# Antibody variants against a Roadblock/LC7 protein

The target is a Roadblock/LC7 domain-containing protein from Actinomycetota.

Target sequence: MNGSREDRMSEILRDLRADSPGVEAAVLVSSDAMPLASELGDSMDEELLSAMASSLVASGERVARDLSRGSLDQVYLRGEEGDLVVVRVNDDALLACVVNNQARMGMTLLEVNRCAARLSEII

Starting antibody Fv, numbered sequentially along each chain: VH: QVQLQQSAAELARPGASVKMSCKASGYDFTKHLMHWVKQRPGQGLEWIGYIFPEVGFIEYNQNFKDKTTLTADKSSSTAYMQLNSLTSEDSAVYYCARESEKGYLDYWGQGTLVTVSA VL: DIVLTQSPASLAVSLGQRATISCRASESLAYGSTDLLNWFQQTPGQPPKLLIYGASNLGSGVPARFSGSGSGTDFSLNIHPMEEDDTAMYFCQQGARDPLTFGGGTKLEIK

In silico complex, binder last:
């Protein structure tokens, strides 16, 4: 047996970073805002990123509901120095990715969505 | 088997708008970026932008941000580009091109000629 | 924006000989473990046709007489042996950074 479910989650996140060099960090976050797995850069705080991603999604879900936009699909935050993408994996988990200015964002979004789909199969 | 079929040539007056289409078949339209590229007669190629149909994400070349609007209809597997406030500089062939999963433009439409005449 | 400078702008090559077209990028085109530099052929009235992707990989249905090489900022397209059907415009194109950009083109003819 080649590892636990946690090992498989980490492997999927490593594949994402390998295929998407613009992704500086990725964290898989539970519905209670706890990190389930991560692939981070040296200066990233796993628990802080998990909490921030969960907060953005909670706010986005409220906005989508109150404005009759349906269920929240993803959150995309564009900053001057880079981006944050948070996508829903399933009812129990989110995938949050920190993306630098050098990234090809369309290509990165494709890879993030594929990663989320792979993760949903094991969570 | 992958095909990108573009709409017919357009003849327009300055100041008008045109909207052209690119109908995809033979693959999952929503899982690939669709690019648009301009080529004026005897000129090189100029990238306009792309749309990711699955999520509606769009990126424009800054030179075209105020000139163009990209949209997609997932149910018909069709990408659209609208050109606004036409001038003679907009007279060109416009191509749609699919981006492969590895980041290159592997299939192209036949082009839509836009002619802007005063 | 990444500027791609092709040279020469025009090239005439005898049948059976080697044609070499260069493309220089203003910044590195490395993306992960590959270089996102592609080569296209275009004949009049037709859309561009992909020849080489990722600097050195042959596109589908492209004859082996086409080859690509280079890394980082310096790339070449080679055609050997030159054939009649190779008379066309050739463009390099980078996919490493938005906005995507193309080289100015090289017109290749039979001498």
């Amino acid at each position: 047996m080649n590892g636990s479910r946690e090992d498989r989650m980490s492997e999927i996140l490593r594949d994402l970073r390998a295929d998407s060099p613009g992704v500086e960090a990725a964290v898989l976050v539970s519905s209670d805002a706890m990190p389930l797995a991560s692939e981070l850069g040296d200066s990233m705080d796993e628990e802080l990123l998990s909490a921030m991603a969960s907060s953005l999604v909670a706010s986005g879900e409220r906005v989508a509901r109150d404005l009759s936009r349906g269920s929240l699909d993803q959150v995309y935050l564009r900053g001057e120095e880079g981006d944050l993408v948070v996508v829903r994996v399933n009812d129990d988990a989110l995938l949050a990715c920190v993306v630098n200015n050098q990234a090809r964002m369309g290509m990165t979004l494709l890879e993030v969505n594929r990663c989320a789909a792979r993760l949903s199969e094991i969570i | 088997q992958v095909q990108l079929q573009q709409s017919a040539a357009e003849l327009a007056r300055p100041g008008a708008s045109v909207k052209m289409s690119c109908k995809a078949s033979g693959y999952d339209f929503t899982k690939h970026l669709m690019h648009w590229v301009k080529q004026r007669p005897g000129q090189g190629l100029e990238w306009i932008g792309y749309i990711f149909p699955e999520v509606g994400f769009i990126e424009y070349n800054q030179n075209f941000k105020d000139k163009t609007t990209l949209t997609a209809d997932k149910s018909s597997s069709t990408a659209y580009m609208q050109l606004n406030s036409l001038t003679s500089e907009d007279s060109a062939v416009y191509y749609c091109a699919r981006e492969s999963e590895k980041g290159y433009l592997d299939y192209w439409g036949q082009g839509t000629l836009v002619t802007v005449s005063a | 924006d990444i500027v791609l400078t092709q040279s020469p702008a025009s090239l005439a090559v005898s049948l059976g000989q080697r044609a070499t077209i260069s493309c220089r990028a203003s910044e590195s085109l490395a993306y992960g473990s590959t270089d996102l530099l592609n080569w296209f052929q275009q004949t009049p009235g037709q859309p561009p046709k992909l020849l080489i992707y990722g600097a050195s990989n042959l596109g589908s249905g492209v004859p082996a007489r086409f080859s690509g090489s280079g890394s980082g900022t310096d790339f070449s397209l080679n055609i050997h042996p030159m054939e009649e059907d190779d008379t066309a415009m050739y463009f390099c194109q980078q996919g490493a950074r938005d906005p995507l950009t193309f080289g100015g083109g090289t017109k290749l003819e039979i001498k």

However believable they look, the structures and binding effects described here are computed and have not been measured.

## 1. Heavy-chain E101→D

What happens when the acidic residue at heavy-chain 101, in CDR-H3, is shortened?

Heavy-chain E101→D is predicted to be harmless, scoring about level with the baseline. E101 lies against target R114 and forms a salt bridge with it. Aspartate, one methylene shorter, gives up the packing but keeps the bridge, which suggests that the packing adds little. The starting design remains the baseline.

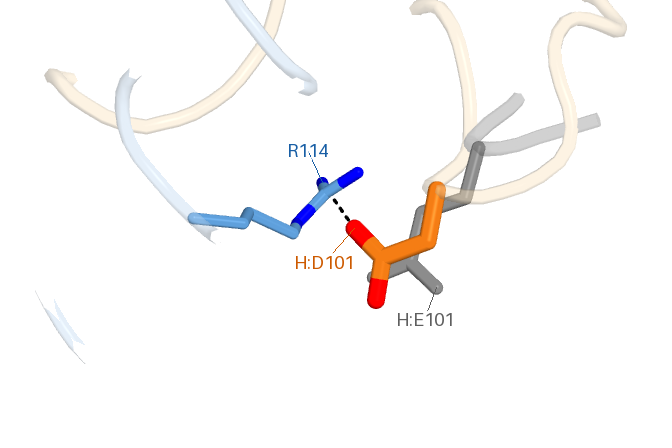
Heavy-chain E101→D beside target R114, with the old side chain in gray, the new one in orange and target residues in blue. Here and below, any dashes link polar atoms that lie close in one sampled model; some don't hold up in repeat predictions, and the text doesn't count them.

## 2. Heavy-chain L33→Y + light-chain R97→K

How does a larger side chain in CDR-H1 fare alongside a swap of basic residues in CDR-L3?

Heavy-chain L33→Y + light-chain R97→K scores far below the baseline. L33 normally rests on G106 and L110 in a target helix, while R97 only grazes target Q102 and R104. The variant cannot be placed reliably, so its contacts are unknown. Tyrosine may crowd the helix, but the mutations are not separated, and neither is kept.

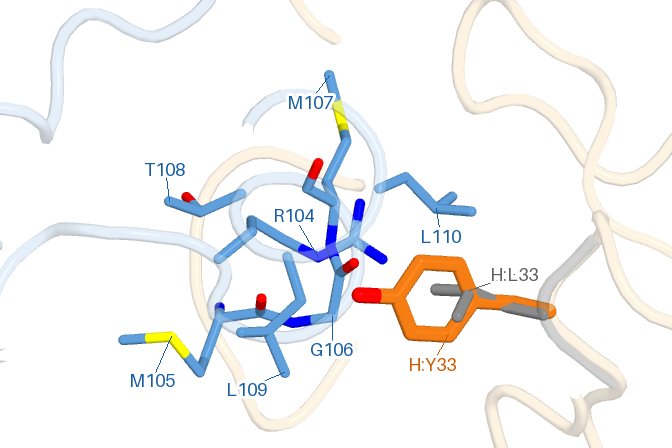
Heavy-chain L33→Y near target residues R104 to L110, with the variant laid onto the earlier design's pose.

## 3. Heavy-chain F52→S + light-chain G95→W

What follows from removing a ring in CDR-H2 and adding one in CDR-L3?

Heavy-chain F52→S + light-chain G95→W underperforms badly in silico. In the baseline, F52 covers target L109 and L110, and the backbone of G95 hydrogen-bonds to target R104. No dependable pose emerges for the variant. Serine could leave the leucines uncovered, or tryptophan could obstruct the approach to R104. The baseline stands.

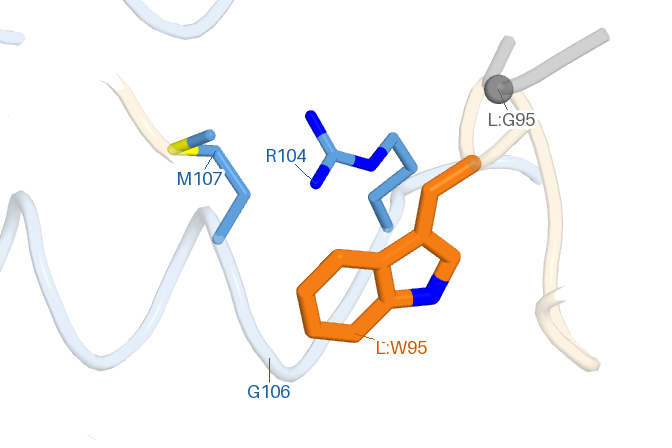
Light-chain G95→W near target R104, G106 and M107.

## 4. Heavy-chain L33→Y + light-chain G95→M

How does tyrosine at heavy-chain 33 behave when paired with a flexible side chain at light-chain 95?

Heavy-chain L33→Y + light-chain G95→M is predicted to be very harmful. Both positions originally meet the same short stretch of target, L33 at G106 and L110, and G95 at R104. The new complex is too uncertain to inspect. Added bulk is a plausible cause, though either mutation could be responsible, and both are dropped.

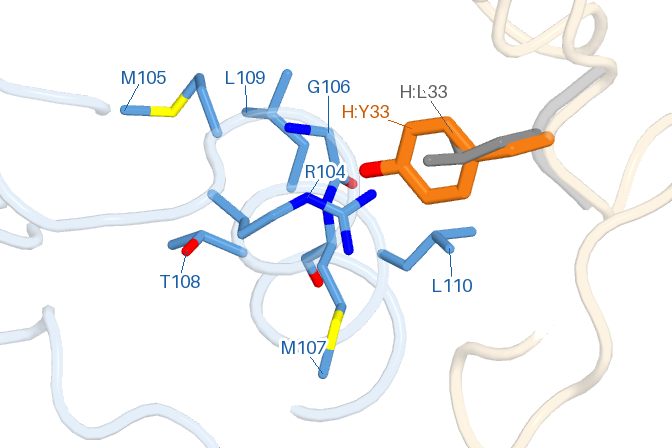
Heavy-chain L33→Y beside target residues R104 to L110, with the variant superimposed on the earlier design's pose.

## 5. Light-chain G95→A

What does a single methyl group do at light-chain 95?

With light-chain G95→A, the design scores about the same as the baseline. The hydrogen bond to target R104 survives, as it uses the backbone and needs no particular side chain. Glycine is evidently not essential here, but the baseline is unchanged.

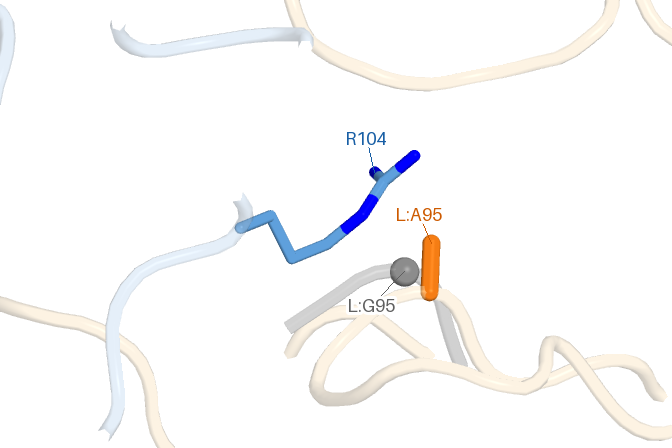
Light-chain G95→A next to target R104.

## 6. Heavy-chain L33→S + light-chain Y31→N

What is the effect of placing small polar residues in both CDR1 loops?

Heavy-chain L33→S + light-chain Y31→N scores far below the baseline and is discarded. L33 had covered target G106 and L110, and Y31 had leaned on target P21 and M107. The variant has no trustworthy pose. Serine and asparagine offer much less nonpolar surface, so lost packing is a reasonable inference, though its share at each site is unknown.

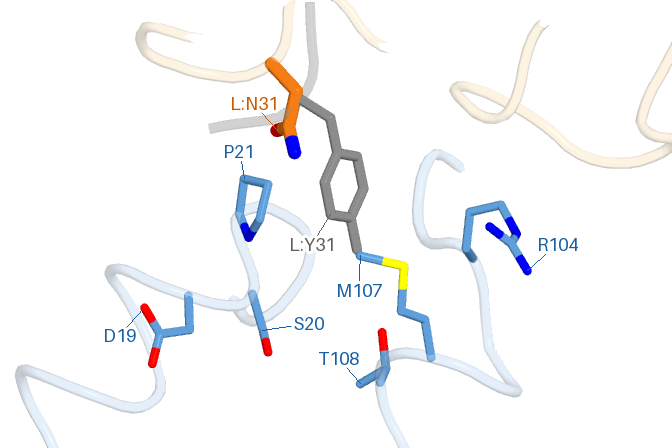
Light-chain Y31→N near target P21, R104 and M107, with the variant laid onto the earlier design's pose.

## 7. Heavy-chain F52→L + F57→Y

How does CDR-H2 respond when one phenylalanine becomes aliphatic and the other gains a hydroxyl?

Heavy-chain F52→L + F57→Y is predicted to be harmless, with no clear gain. L52 covers target L109 and L110 as phenylalanine did. Y57 retains the packing on target Y76, M105 and L109, reaches G106 and hydrogen-bonds to R78.

Elsewhere, heavy-chain E54 gains a hydrogen bond to target N113, and light-chain D98 settles against target R104. These additions do not lift the result, so the baseline stays.

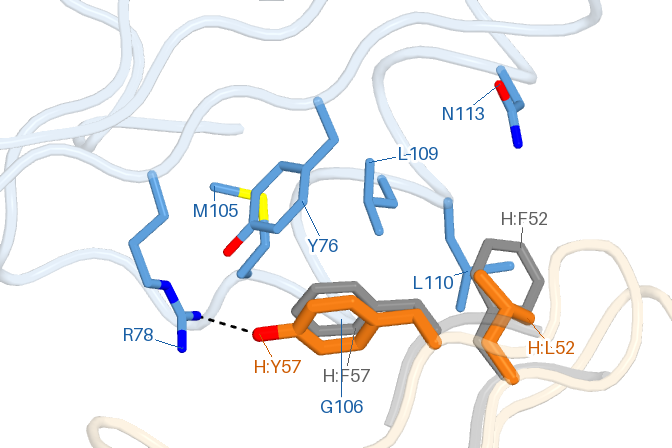
Heavy-chain F52→L + F57→Y with target Y76, R78, M105, L109 and L110.

## 8. Heavy-chain H32→Y + light-chain G95→A

What happens when alanine at light-chain 95 is joined by a tyrosine in CDR-H1?

Heavy-chain H32→Y + light-chain G95→A outperforms the baseline in silico. Y32 only brushes target L110, as histidine did, and A95 keeps the backbone hydrogen bond to target R104. The contacts therefore do not explain the gain. Since G95→A alone was neutral, Y32 probably contributes, by itself or together with alanine. Both mutations enter the baseline.

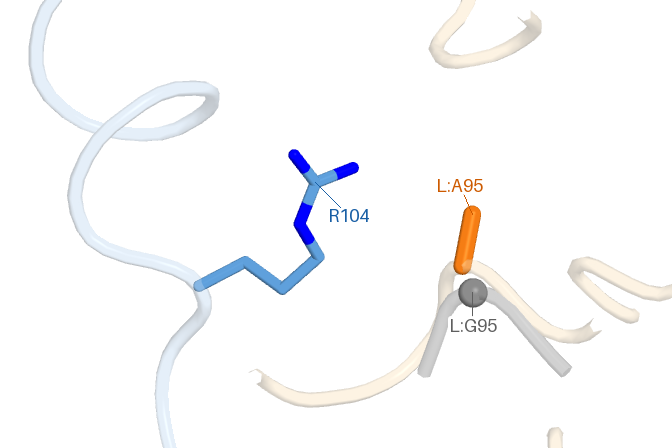
Light-chain G95→A beside target R104.

## 9. Heavy-chain F57→I + E59→K

How do a branched side chain and a charge reversal in CDR-H2 affect the design?

Heavy-chain F57→I + E59→K is predicted to be harmful. Isoleucine still meets target Y76 but loses M105 and L109. Position 59 hardly touches target R78 before or after, although lysine puts a like charge nearby.

Light-chain Y31 picks up packing on target R104. However, heavy-chain Y50 loses its hydrogen bond to the target G106 backbone, F52 leaves target L110, and E101 loses its salt bridge with target R114. The binder seems to sit differently, and neither mutation is kept.

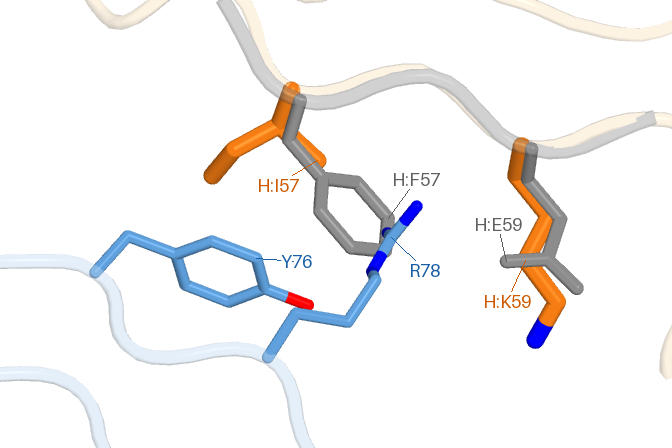
Heavy-chain F57→I + E59→K near target Y76 and R78, with the old binder laid onto the new pose.

## 10. Heavy-chain E54→K

What does reversing a charge do at heavy-chain 54, also in CDR-H2?

Heavy-chain E54→K scores roughly level with the baseline. Glutamate only skims target N113, whereas lysine lies against it. This neutral polar neighbor appears to accept either charge, and the baseline retains E54.

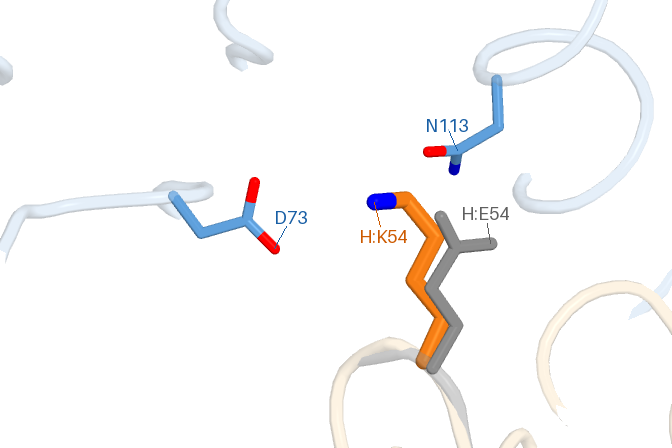
Heavy-chain E54→K near target D73 and N113.

## 11. Heavy-chain F52→L + F57→S

How does leucine at heavy-chain 52 fare with serine at 57?

Heavy-chain F52→L + F57→S underperforms in silico. L52 holds target L109 but misses L110. S57 loses target Y76 and M105 and scarcely reaches L109, while light-chain L100 comes away from target R104. Because L52 was tolerated alongside Y57, suspicion falls on the serine. The pair is not carried forward.

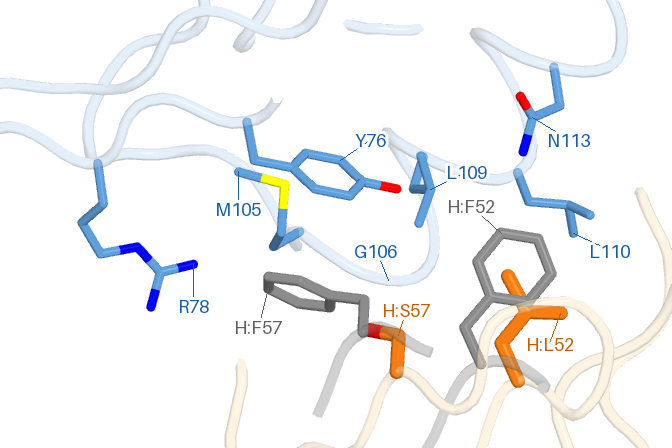
Heavy-chain F52→L + F57→S with target Y76, M105, L109 and L110.

## 12. Heavy-chain F57→S

What does serine at heavy-chain 57 do by itself?

Heavy-chain F57→S also scores below the baseline. The ring's packing on target Y76, M105 and L109 shrinks to a faint touch on L109. This isolates a cost at position 57, probably from uncovering a hydrophobic patch that isoleucine also covered poorly. F57 stays.

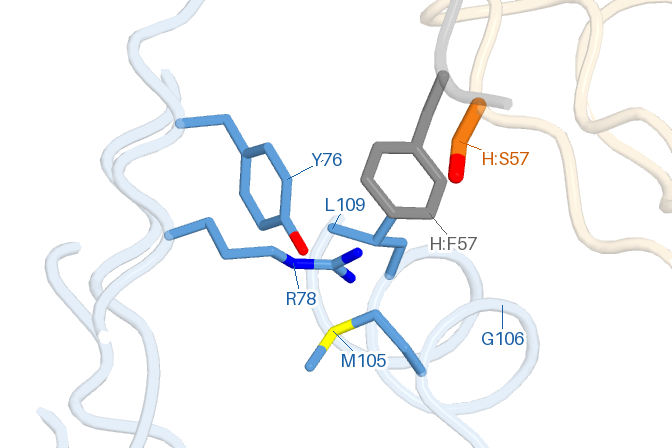
Heavy-chain F57→S facing target Y76, R78, M105, G106 and L109.

## 13. Heavy-chain S100→E

What happens when CDR-H3 gains another acidic residue?

Heavy-chain S100→E is predicted to be very helpful. Serine has no consistent target contact, whereas E100 hydrogen-bonds through its backbone to target R114. Heavy-chain K102 now lies on target M107, and light-chain Y31 hydrogen-bonds to target E111.

In exchange, heavy-chain L33 leaves target L110, heavy-chain E101 loses its bridge to R114, and light-chain A95 loses its bond to target R104. E100 forms no salt bridge itself, so the benefit may come from a reseated loop. This variant becomes the baseline.

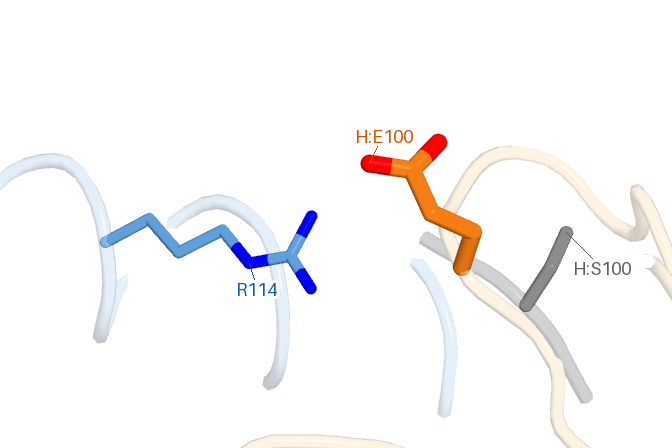
Heavy-chain S100→E beside target R114.

## 14. Heavy-chain Y50→E + F57→Y

How does an acid at heavy-chain 50 combine with tyrosine at 57?

Heavy-chain Y50→E + F57→Y scores above the baseline. Y50 had rested on target G106 and hydrogen-bonded to its backbone, while E50 instead forms a salt bridge with target R104. Y57 covers target M105, G106 and L109 just as F57 did, and heavy-chain L33 regains target L110. The new bridge is a plausible source of the gain, but neither mutation is tested alone. Both are kept.

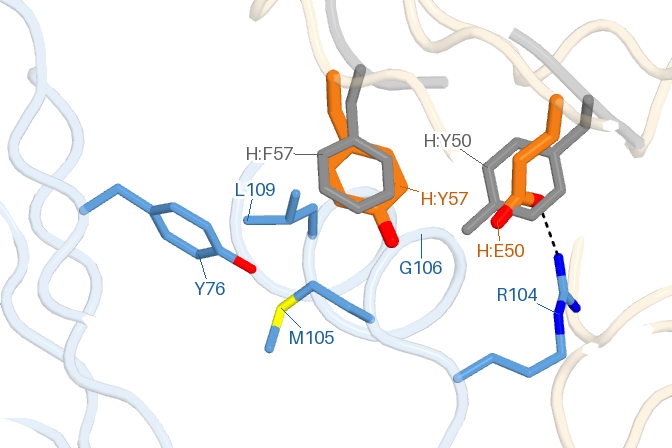
Heavy-chain Y50→E + F57→Y with target Y76, R104, M105, G106 and L109.

## The resulting design

The best design carries heavy-chain H32→Y + Y50→E + F57→Y + S100→E and light-chain G95→A. It far outperforms the start in silico, with a confidently modelled interface.

Final sequence: VH: QVQLQQSAAELARPGASVKMSCKASGYDFTKYLMHWVKQRPGQGLEWIGEIFPEVGYIEYNQNFKDKTTLTADKSSSTAYMQLNSLTSEDSAVYYCAREEEKGYLDYWGQGTLVTVSA VL: DIVLTQSPASLAVSLGQRATISCRASESLAYGSTDLLNWFQQTPGQPPKLLIYGASNLGSGVPARFSGSGSGTDFSLNIHPMEEDDTAMYFCQQAARDPLTFGGGTKLEIK

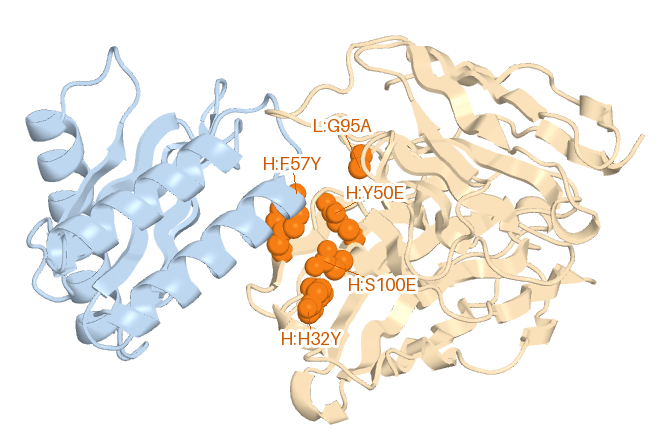
The whole final complex, with the target in pale blue, the binder in pale orange and side chains that differ from the start as orange spheres.

## What this target wants from a binder

The predictions favor acidic side chains around the target's loop residue R104, supplied by heavy-chain E50 and E99 and light-chain D98, with light-chain L100 packed alongside. Near target R114, they favor glutamate at heavy-chain 100, although the E101 salt bridge appears dispensable.

They also favor nonpolar cover over target M105, G106, L109 and L110. That means leucine at heavy-chain 33, phenylalanine or possibly leucine at 52, and an aromatic ring at 57. Light-chain Y31 serves a mixed surface, packing on target P21 and M107 while hydrogen-bonding to E111.

The clearest thing to avoid is serine at heavy-chain 57. Small polar residues at heavy-chain 33 or 52 or light-chain 31, tyrosine at heavy-chain 33, and bulky residues at light-chain 95 also look risky, though that evidence comes only from paired mutations.